# Fitting a helical minibinder to tRNA_anti-like

The site on tRNA_anti-like posed a problem of mixed chemistry. Its strands carried acidic and basic side chains close together, while its loops displayed greasy ones. A binder had to cover the nonpolar surface without stranding charges away from water or a partner.

Target sequence: MKSWTGMVALLVLALLACKQKPAVKKAPEMKVSAQTLRADYEANEAAADQKYKGKVLEVSGAITAIESDFSDNPVIRLYTGDLMGASARGLSKAEAAKLAKDQRIIIICTGDGELVGSPQLRDCRMP

Starting minibinder, 83 residues: VVRSRDSDRERRILLRMLQRAMGMLQRMMEILREIRREIEEEDDEEEARRLRRRERRVKIEARRMKKLIIFLHREIQNLARLQ

Backbone model:
Amino acid sequence: MKSWTGMVALLVLALLACKQKPAVKKAPEMKVSAQTLRADYEANEAAADQKYKGKVLEVSGAITAIESDFSDNPVIRLYTGDLMGASARGLSKAEAAKLAKDQRIIIICTGDGELVGSPQLRDCRMP
Amino acid sequence: VVRSRDSDRERRILLRMLQRAMGMLQRMMEILREIRREIEEEDDEEEARRLRRRERRVKIEARRMKKLIIFLHREIQNLARLQ
Repeated sequence: MKSWTGMVALLVLALLACKQKPAVKKAPEMKVSAQTLRADYEANEAAADQKYKGKVLEVSGAITAIESDFSDNPVIRLYTGDLMGASARGLSKAEAAKLAKDQRIIIICTGDGELVGSPQLRDCRMP
Repeated sequence: VVRSRDSDRERRILLRMLQRAMGMLQRMMEILREIRREIEEEDDEEEARRLRRRERRVKIEARRMKKLIIFLHREIQNLARLQ
């Protein structure tokens, strides 16, 4: 009877583990270039936020710089037609180490609004 | 016509100023991201209003820095055209 109680607990844990889904990364909802992001934010910030902010985006662009934030996390700067570019965060150091300036990339990010004319992208991952 | 050596020195000075200005703007953008997160997590309306006032002040300074960056970049480009 004590063995039965332990076996039931193990079976319940196994069933819960089998029913637990791993966190599923959302598929991109739309494709957009970093230049289009900037243009849309320049034209109408409120409309651009409705279109992009909080949405999972497939973002294309040329890398202008690979930087570190104050926490030593990678920030990928994408060309937008101005000096500020778009800021893409969320890649690991190992992922960022494979990237280079002037490389065209496609990354999957969540729109994070804009700061002072620079589109912000978070939770970026390689496809 | 600007002498090449004087133009090169002026270009290096402007590039250093541009790099510093870009770094300062980056810092201000980090602050703005933190303030936005704090606003989204704040339940007290009085504190949220204080955070929005702080956000507005930092945005003003960041816009001034952006104007400086645009100016410095144009000056560097102007020196290149004198070649």

All structures and outcomes here were computed, and none was tested in the laboratory.

In the starting model, the binder's first helix laid Leu25 against target Met84, and Met29 and Leu32 against target Leu115. Its Glu30 and Arg36 formed salt bridges with target Arg89 and Asp112, respectively. The second helix reached target Val116 and Leu83. Each mutant was compared with the incumbent, the best design up to that point.

## 1. R27F + K66F

R27F + K66F underperformed in silico, so the starting design stayed. Binder Arg27 had grazed target Phe70, while Lys66 had rested on target Val116 and hydrogen-bonded to its backbone. Phenylalanine cannot donate that bond, a possible cost, but the mutant could not be placed reliably on the target.

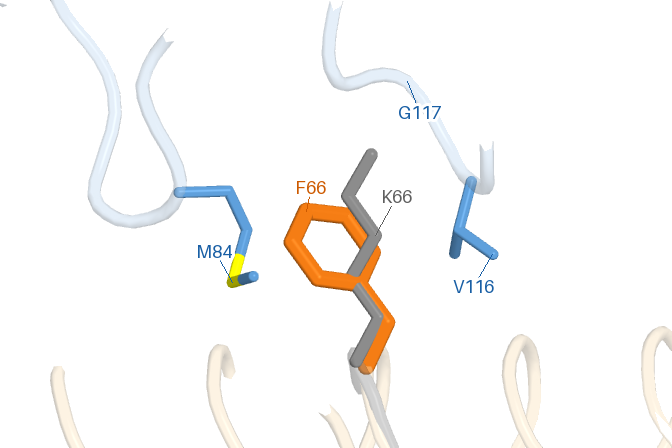
K66F beside target Met84, Val116 and Gly117, with the old side chain gray, the new one orange and target residues blue. Here and below, any dashes link polar atoms that lie close in one sampled model; the discussion ignores those that don't recur across predictions.

## 2. R37Y + R63W

R37Y + R63W was expected to help and became the incumbent. On the first helix, Tyr37 hydrogen-bonded to target Asp112, where arginine had found no lasting partner. On the second, Trp63 settled against target Val116, which Arg63 had only brushed. Either the added bond or the broad nonpolar ring could have supplied the gain.

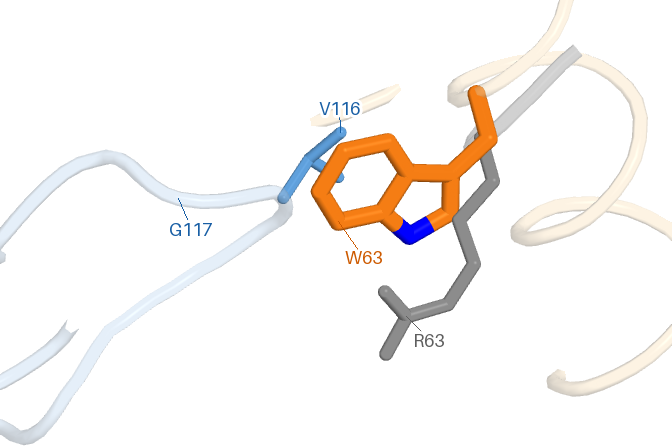
R63W beside target Val116 and Gly117.

## 3. R27Y + L32G

R27Y + L32G was expected to hurt badly and was dropped. In the incumbent, Arg27 lay against target Phe70, and Leu32 skimmed target Leu115 and Val116. No dependable arrangement emerged for the mutant. Glycine may have loosened the first helix, although the tyrosine could also have been responsible.

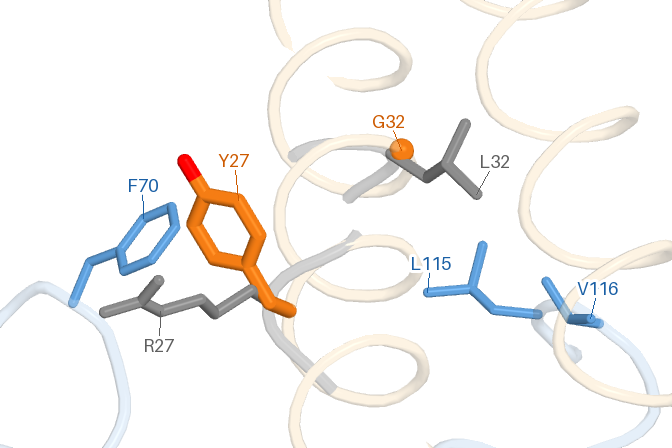
R27Y + L32G overlaid on the incumbent's pose, near target Phe70, Leu115 and Val116.

## 4. R33S + R36H

With R33S + R36H, the design fell far behind in silico. Both binder arginines had formed salt bridges with target Asp112, and Arg36 had also bonded to its backbone. The mutant's placement was uncertain, but serine and mostly neutral histidine probably lacked the reach and charge to replace them.

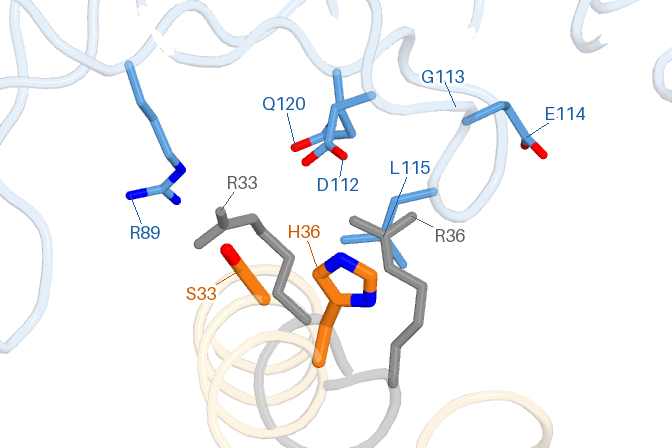
R33S + R36H near target Arg89, Asp112 and Leu115.

## 5. M24V + Q26R

M24V + Q26R outperformed the incumbent in silico, and both swaps were kept. Binder Gln26 had leaned on target Met84, whereas Arg26 formed a salt bridge with target Glu67. Position 24 had no persistent contact before or after, making the new charge pair the likelier explanation, though it was not tested alone.

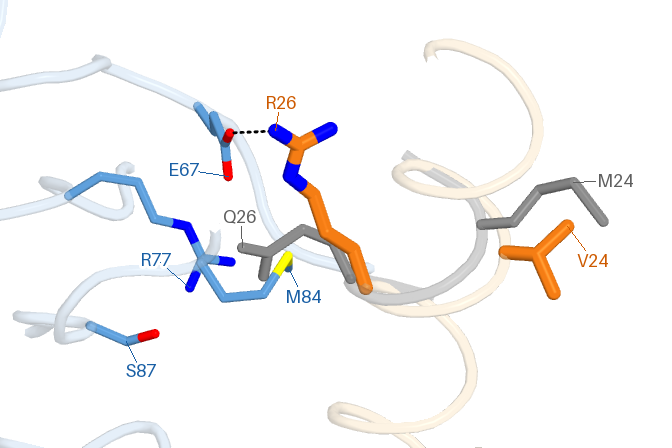
Q26R + M24V with target Glu67, Arg77 and Met84.

## 6. D8S + A62G

The pair D8S + A62G was expected to help and was carried forward. Binder position 8 stayed out of the interface. On the second helix, Gly62 made less contact with target Val116 than alanine had, while binder Leu25 gained contact with that valine. Removing a methyl group may have let the helices settle differently around it.

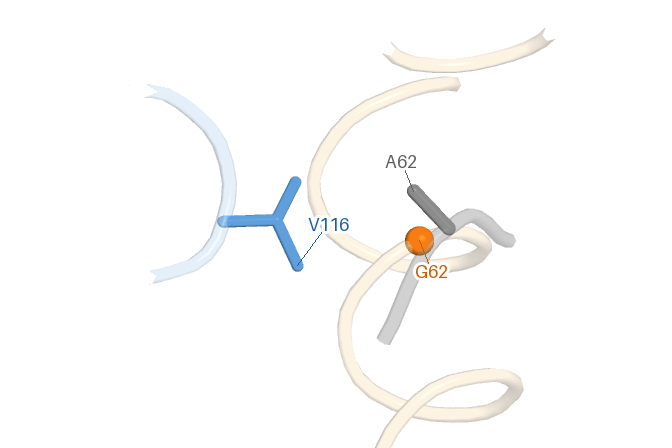
A62G beside target Val116.

## 7. D6R + E30D

D6R + E30D made essentially no predicted difference, so the incumbent stood. Binder position 6 engaged nothing on the target either way. Asp30 gave up glutamate's contact with target Phe70 but eased away from the like charge of target Asp69, changes that may have cancelled. The salt bridge to target Arg89 survived.

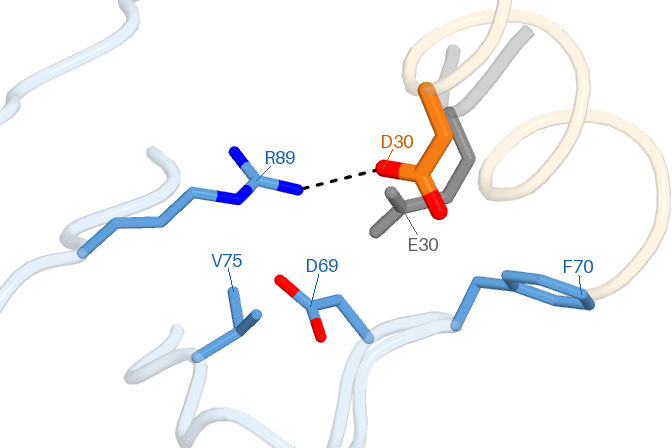
E30D among target Asp69, Phe70 and Arg89.

## 8. M29D + L32I

M29D + L32I underperformed severely in silico. Binder Met29 and Leu32 had both nestled against target Leu115, and the mutant had no trustworthy position. Burying aspartate's charge against a leucine is costly, which made it the natural suspect, although the branching of Ile32 could also have mattered.

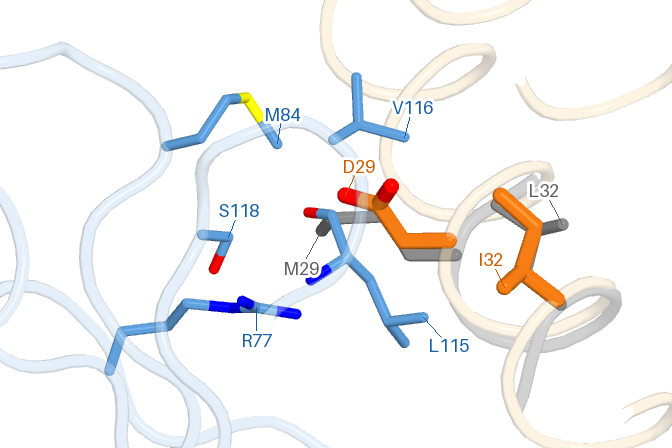
M29D + L32I overlaid on the incumbent's pose, near target Met84, Leu115 and Val116.

## 9. I31L + I69A

Together, I31L + I69A were expected to hurt greatly. Binder Ile31 had no regular target partner, but Ile69, on the second helix, touched target Leu83. Alanine may have been too small to cover that leucine, though the mutant's modelled complex was too uncertain to show it.

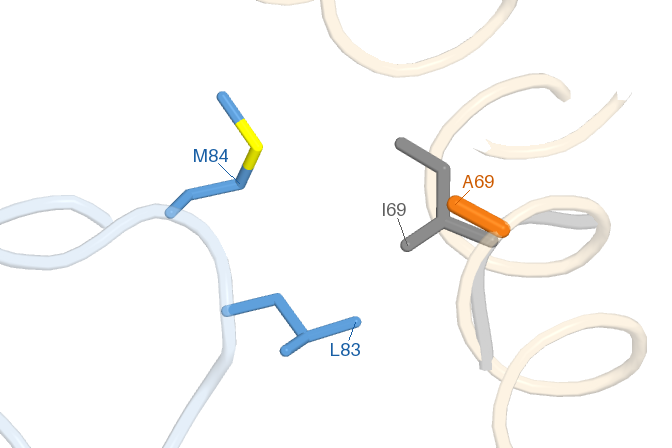
I69A overlaid on the incumbent's pose, beside target Leu83 and Met84.

## 10. M17E + M29I + E30D

The incumbent far outperformed M17E + M29I + E30D in silico. Binder Met29 had covered target Leu115, Glu30 had paired with target Arg89, and Met17 had made no sustained contact. With no reliable placement for the mutant, the contacts did not explain the drop.

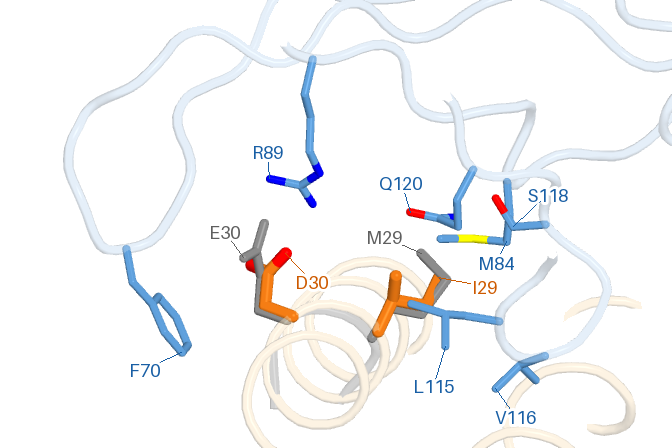
M29I + E30D overlaid on the incumbent's pose, near target Phe70, Arg89 and Leu115.

## 11. M29I + E30D + I70D

M29I + E30D + I70D outperformed in silico and became the incumbent. Binder Ile29 reached target Val116 as well as Leu115, and Asp30 kept the bridge to target Arg89. Binder Asp70, replacing an unengaged isoleucine, sat near the like charge of target Asp82. Meanwhile, binder Lys66 left target Val116 for Met84.

Wider nonpolar coverage may have outweighed the repulsion. The previous mutant shared M29I + E30D, so the difference lay in omitting M17E, adding I70D, or both.

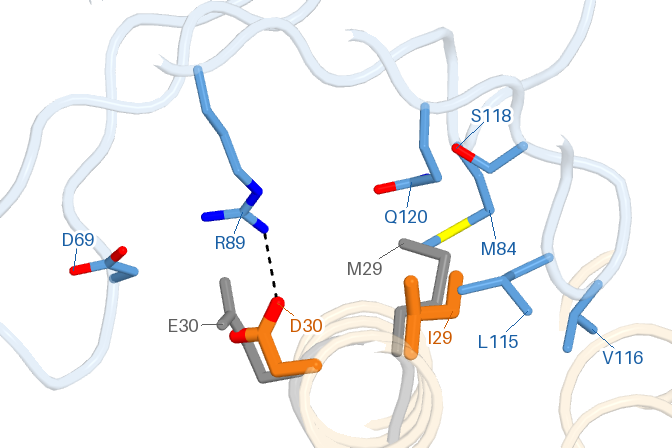
M29I + E30D with target Arg89, Leu115 and Val116.

## 12. R33T + H73M

R33T + H73M was expected to hurt and was set aside. Binder Arg33 had stretched along target Arg89 and Leu115, which threonine hardly reached, and Ile29 now lost target Val116. Binder Met73 met target Leu83 just as histidine had. Arginine's length seemed to be worth its closeness to another positive charge.

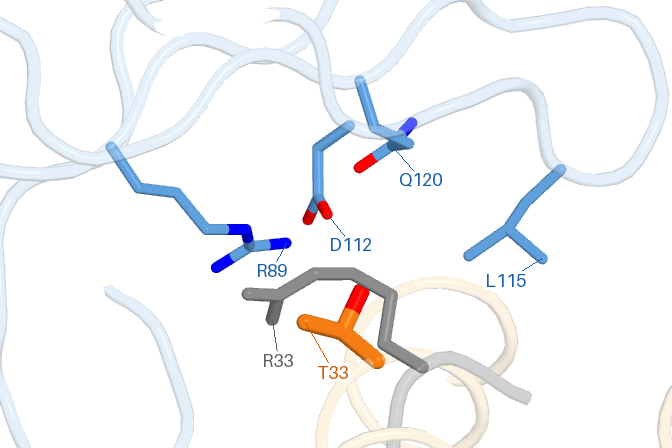
R33T near target Arg89, Leu115 and Gln120.

## 13. I29L + W63G + K66L

I29L + W63G + K66L underperformed by a wide margin in silico. Binder Leu29 preserved the contacts with target Leu115 and Val116, but Gly63 surrendered most of tryptophan's cover over Val116 and Gly117. Binder Leu66 touched target Val116, giving up lysine's contact with Met84 and its salt bridge to Asp82. Either second-helix swap could have driven the loss.

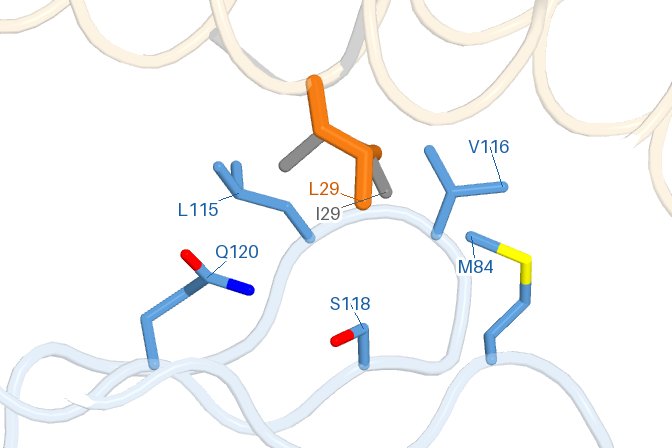
I29L among target Met84, Leu115 and Val116.

## 14. R33V + E46G + W63K

Combining R33V + E46G + W63K was expected to hurt. Binder Val33 still met target Arg89 but no longer Leu115, and Lys63 only skimmed target Val116. Position 46 remained outside the interface. A new salt bridge from binder Asp30 to target Arg77 apparently could not offset the thinner packing.

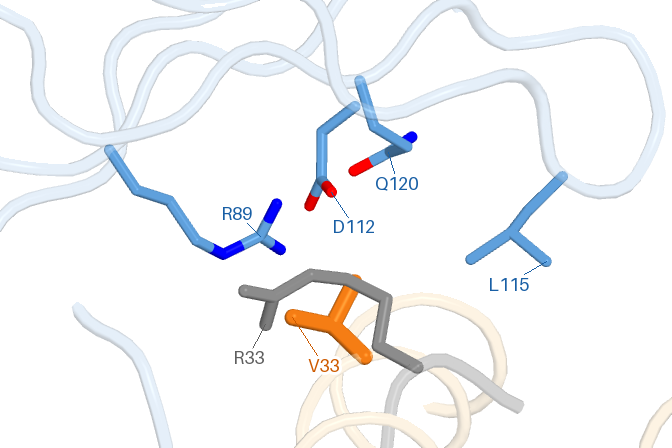
R33V near target Arg89, Asp112 and Leu115.

## 15. R36S + K66N

In silico, R36S + K66N trailed the incumbent badly. Binder Ser36 lost all of arginine's contacts with target Asp112 and Leu115, and neighbouring Tyr37 lost its hydrogen bond too. Binder Asn66 let go of target Asp82 and Met84. Both swaps removed a positive partner for a target acid, a plausible cause of the decline.

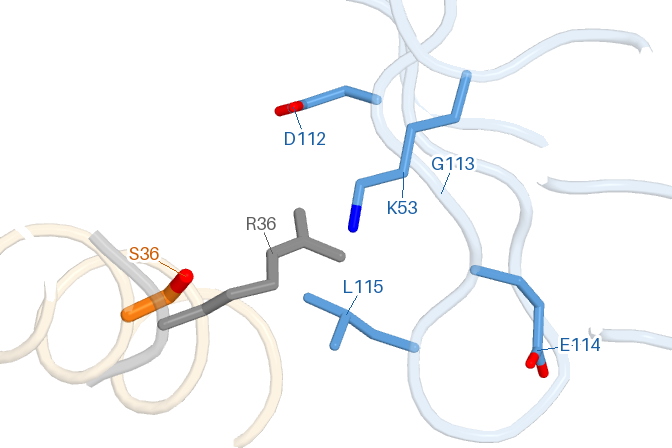
R36S near target Lys53, Asp112 and Leu115.

## 16. L25A + D30P

L25A + D30P was expected to hurt severely, leaving the incumbent in place. Binder Ala25 retained target Met84 but lost Val116, while Pro30 gave up the bridge to target Arg89. Proline may also have distorted the helix, consistent with shifts farther away, such as binder Trp63 losing target Val116.

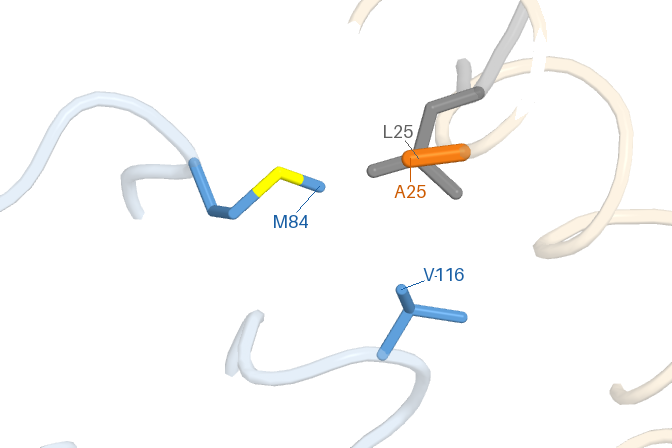
L25A beside target Met84 and Val116.

## The final design and what the predictions favored

The best design was mutant 11, which far outperformed the start in silico and had a confidently modelled interface. It carried D8S + M24V + Q26R + M29I + E30D + R37Y + A62G + R63W + I70D.

Final sequence: VVRSRDSSRERRILLRMLQRAMGVLRRMIDILREIRYEIEEEDDEEEARRLRRRERRVKIEGWRMKKLIDFLHREIQNLARLQ

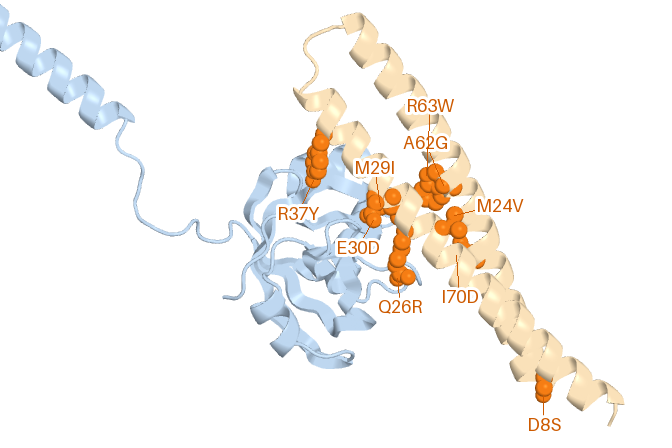
The final complex, with the target pale blue, the binder pale orange and side chains that differ from the start as orange spheres.

The predictions favored nonpolar cover for the target's loops. Binder Leu25, Ile29, Leu32 and Trp63 gathered around target Leu115 and Val116, with glycine accepted at nearby position 62. Binder Leu18, Met22 and His73 covered target Leu83.

Around that patch, they favored complementary charges: binder Arg26 with target Glu67, an acid at 30 with target Arg89, Arg36 with target Asp112, and Lys66 with target Asp82. Binder Tyr37 added a hydrogen bond, and Arg33 offered a long side chain for packing.

The predictions disfavored mutants that shortened binder positions 25, 33, 36 or 69, replaced Leu32, Trp63 or Lys66, or put aspartate at 29 or proline at 30. Because swaps always came in groups, these preferences were inferred from combinations rather than established one residue at a time.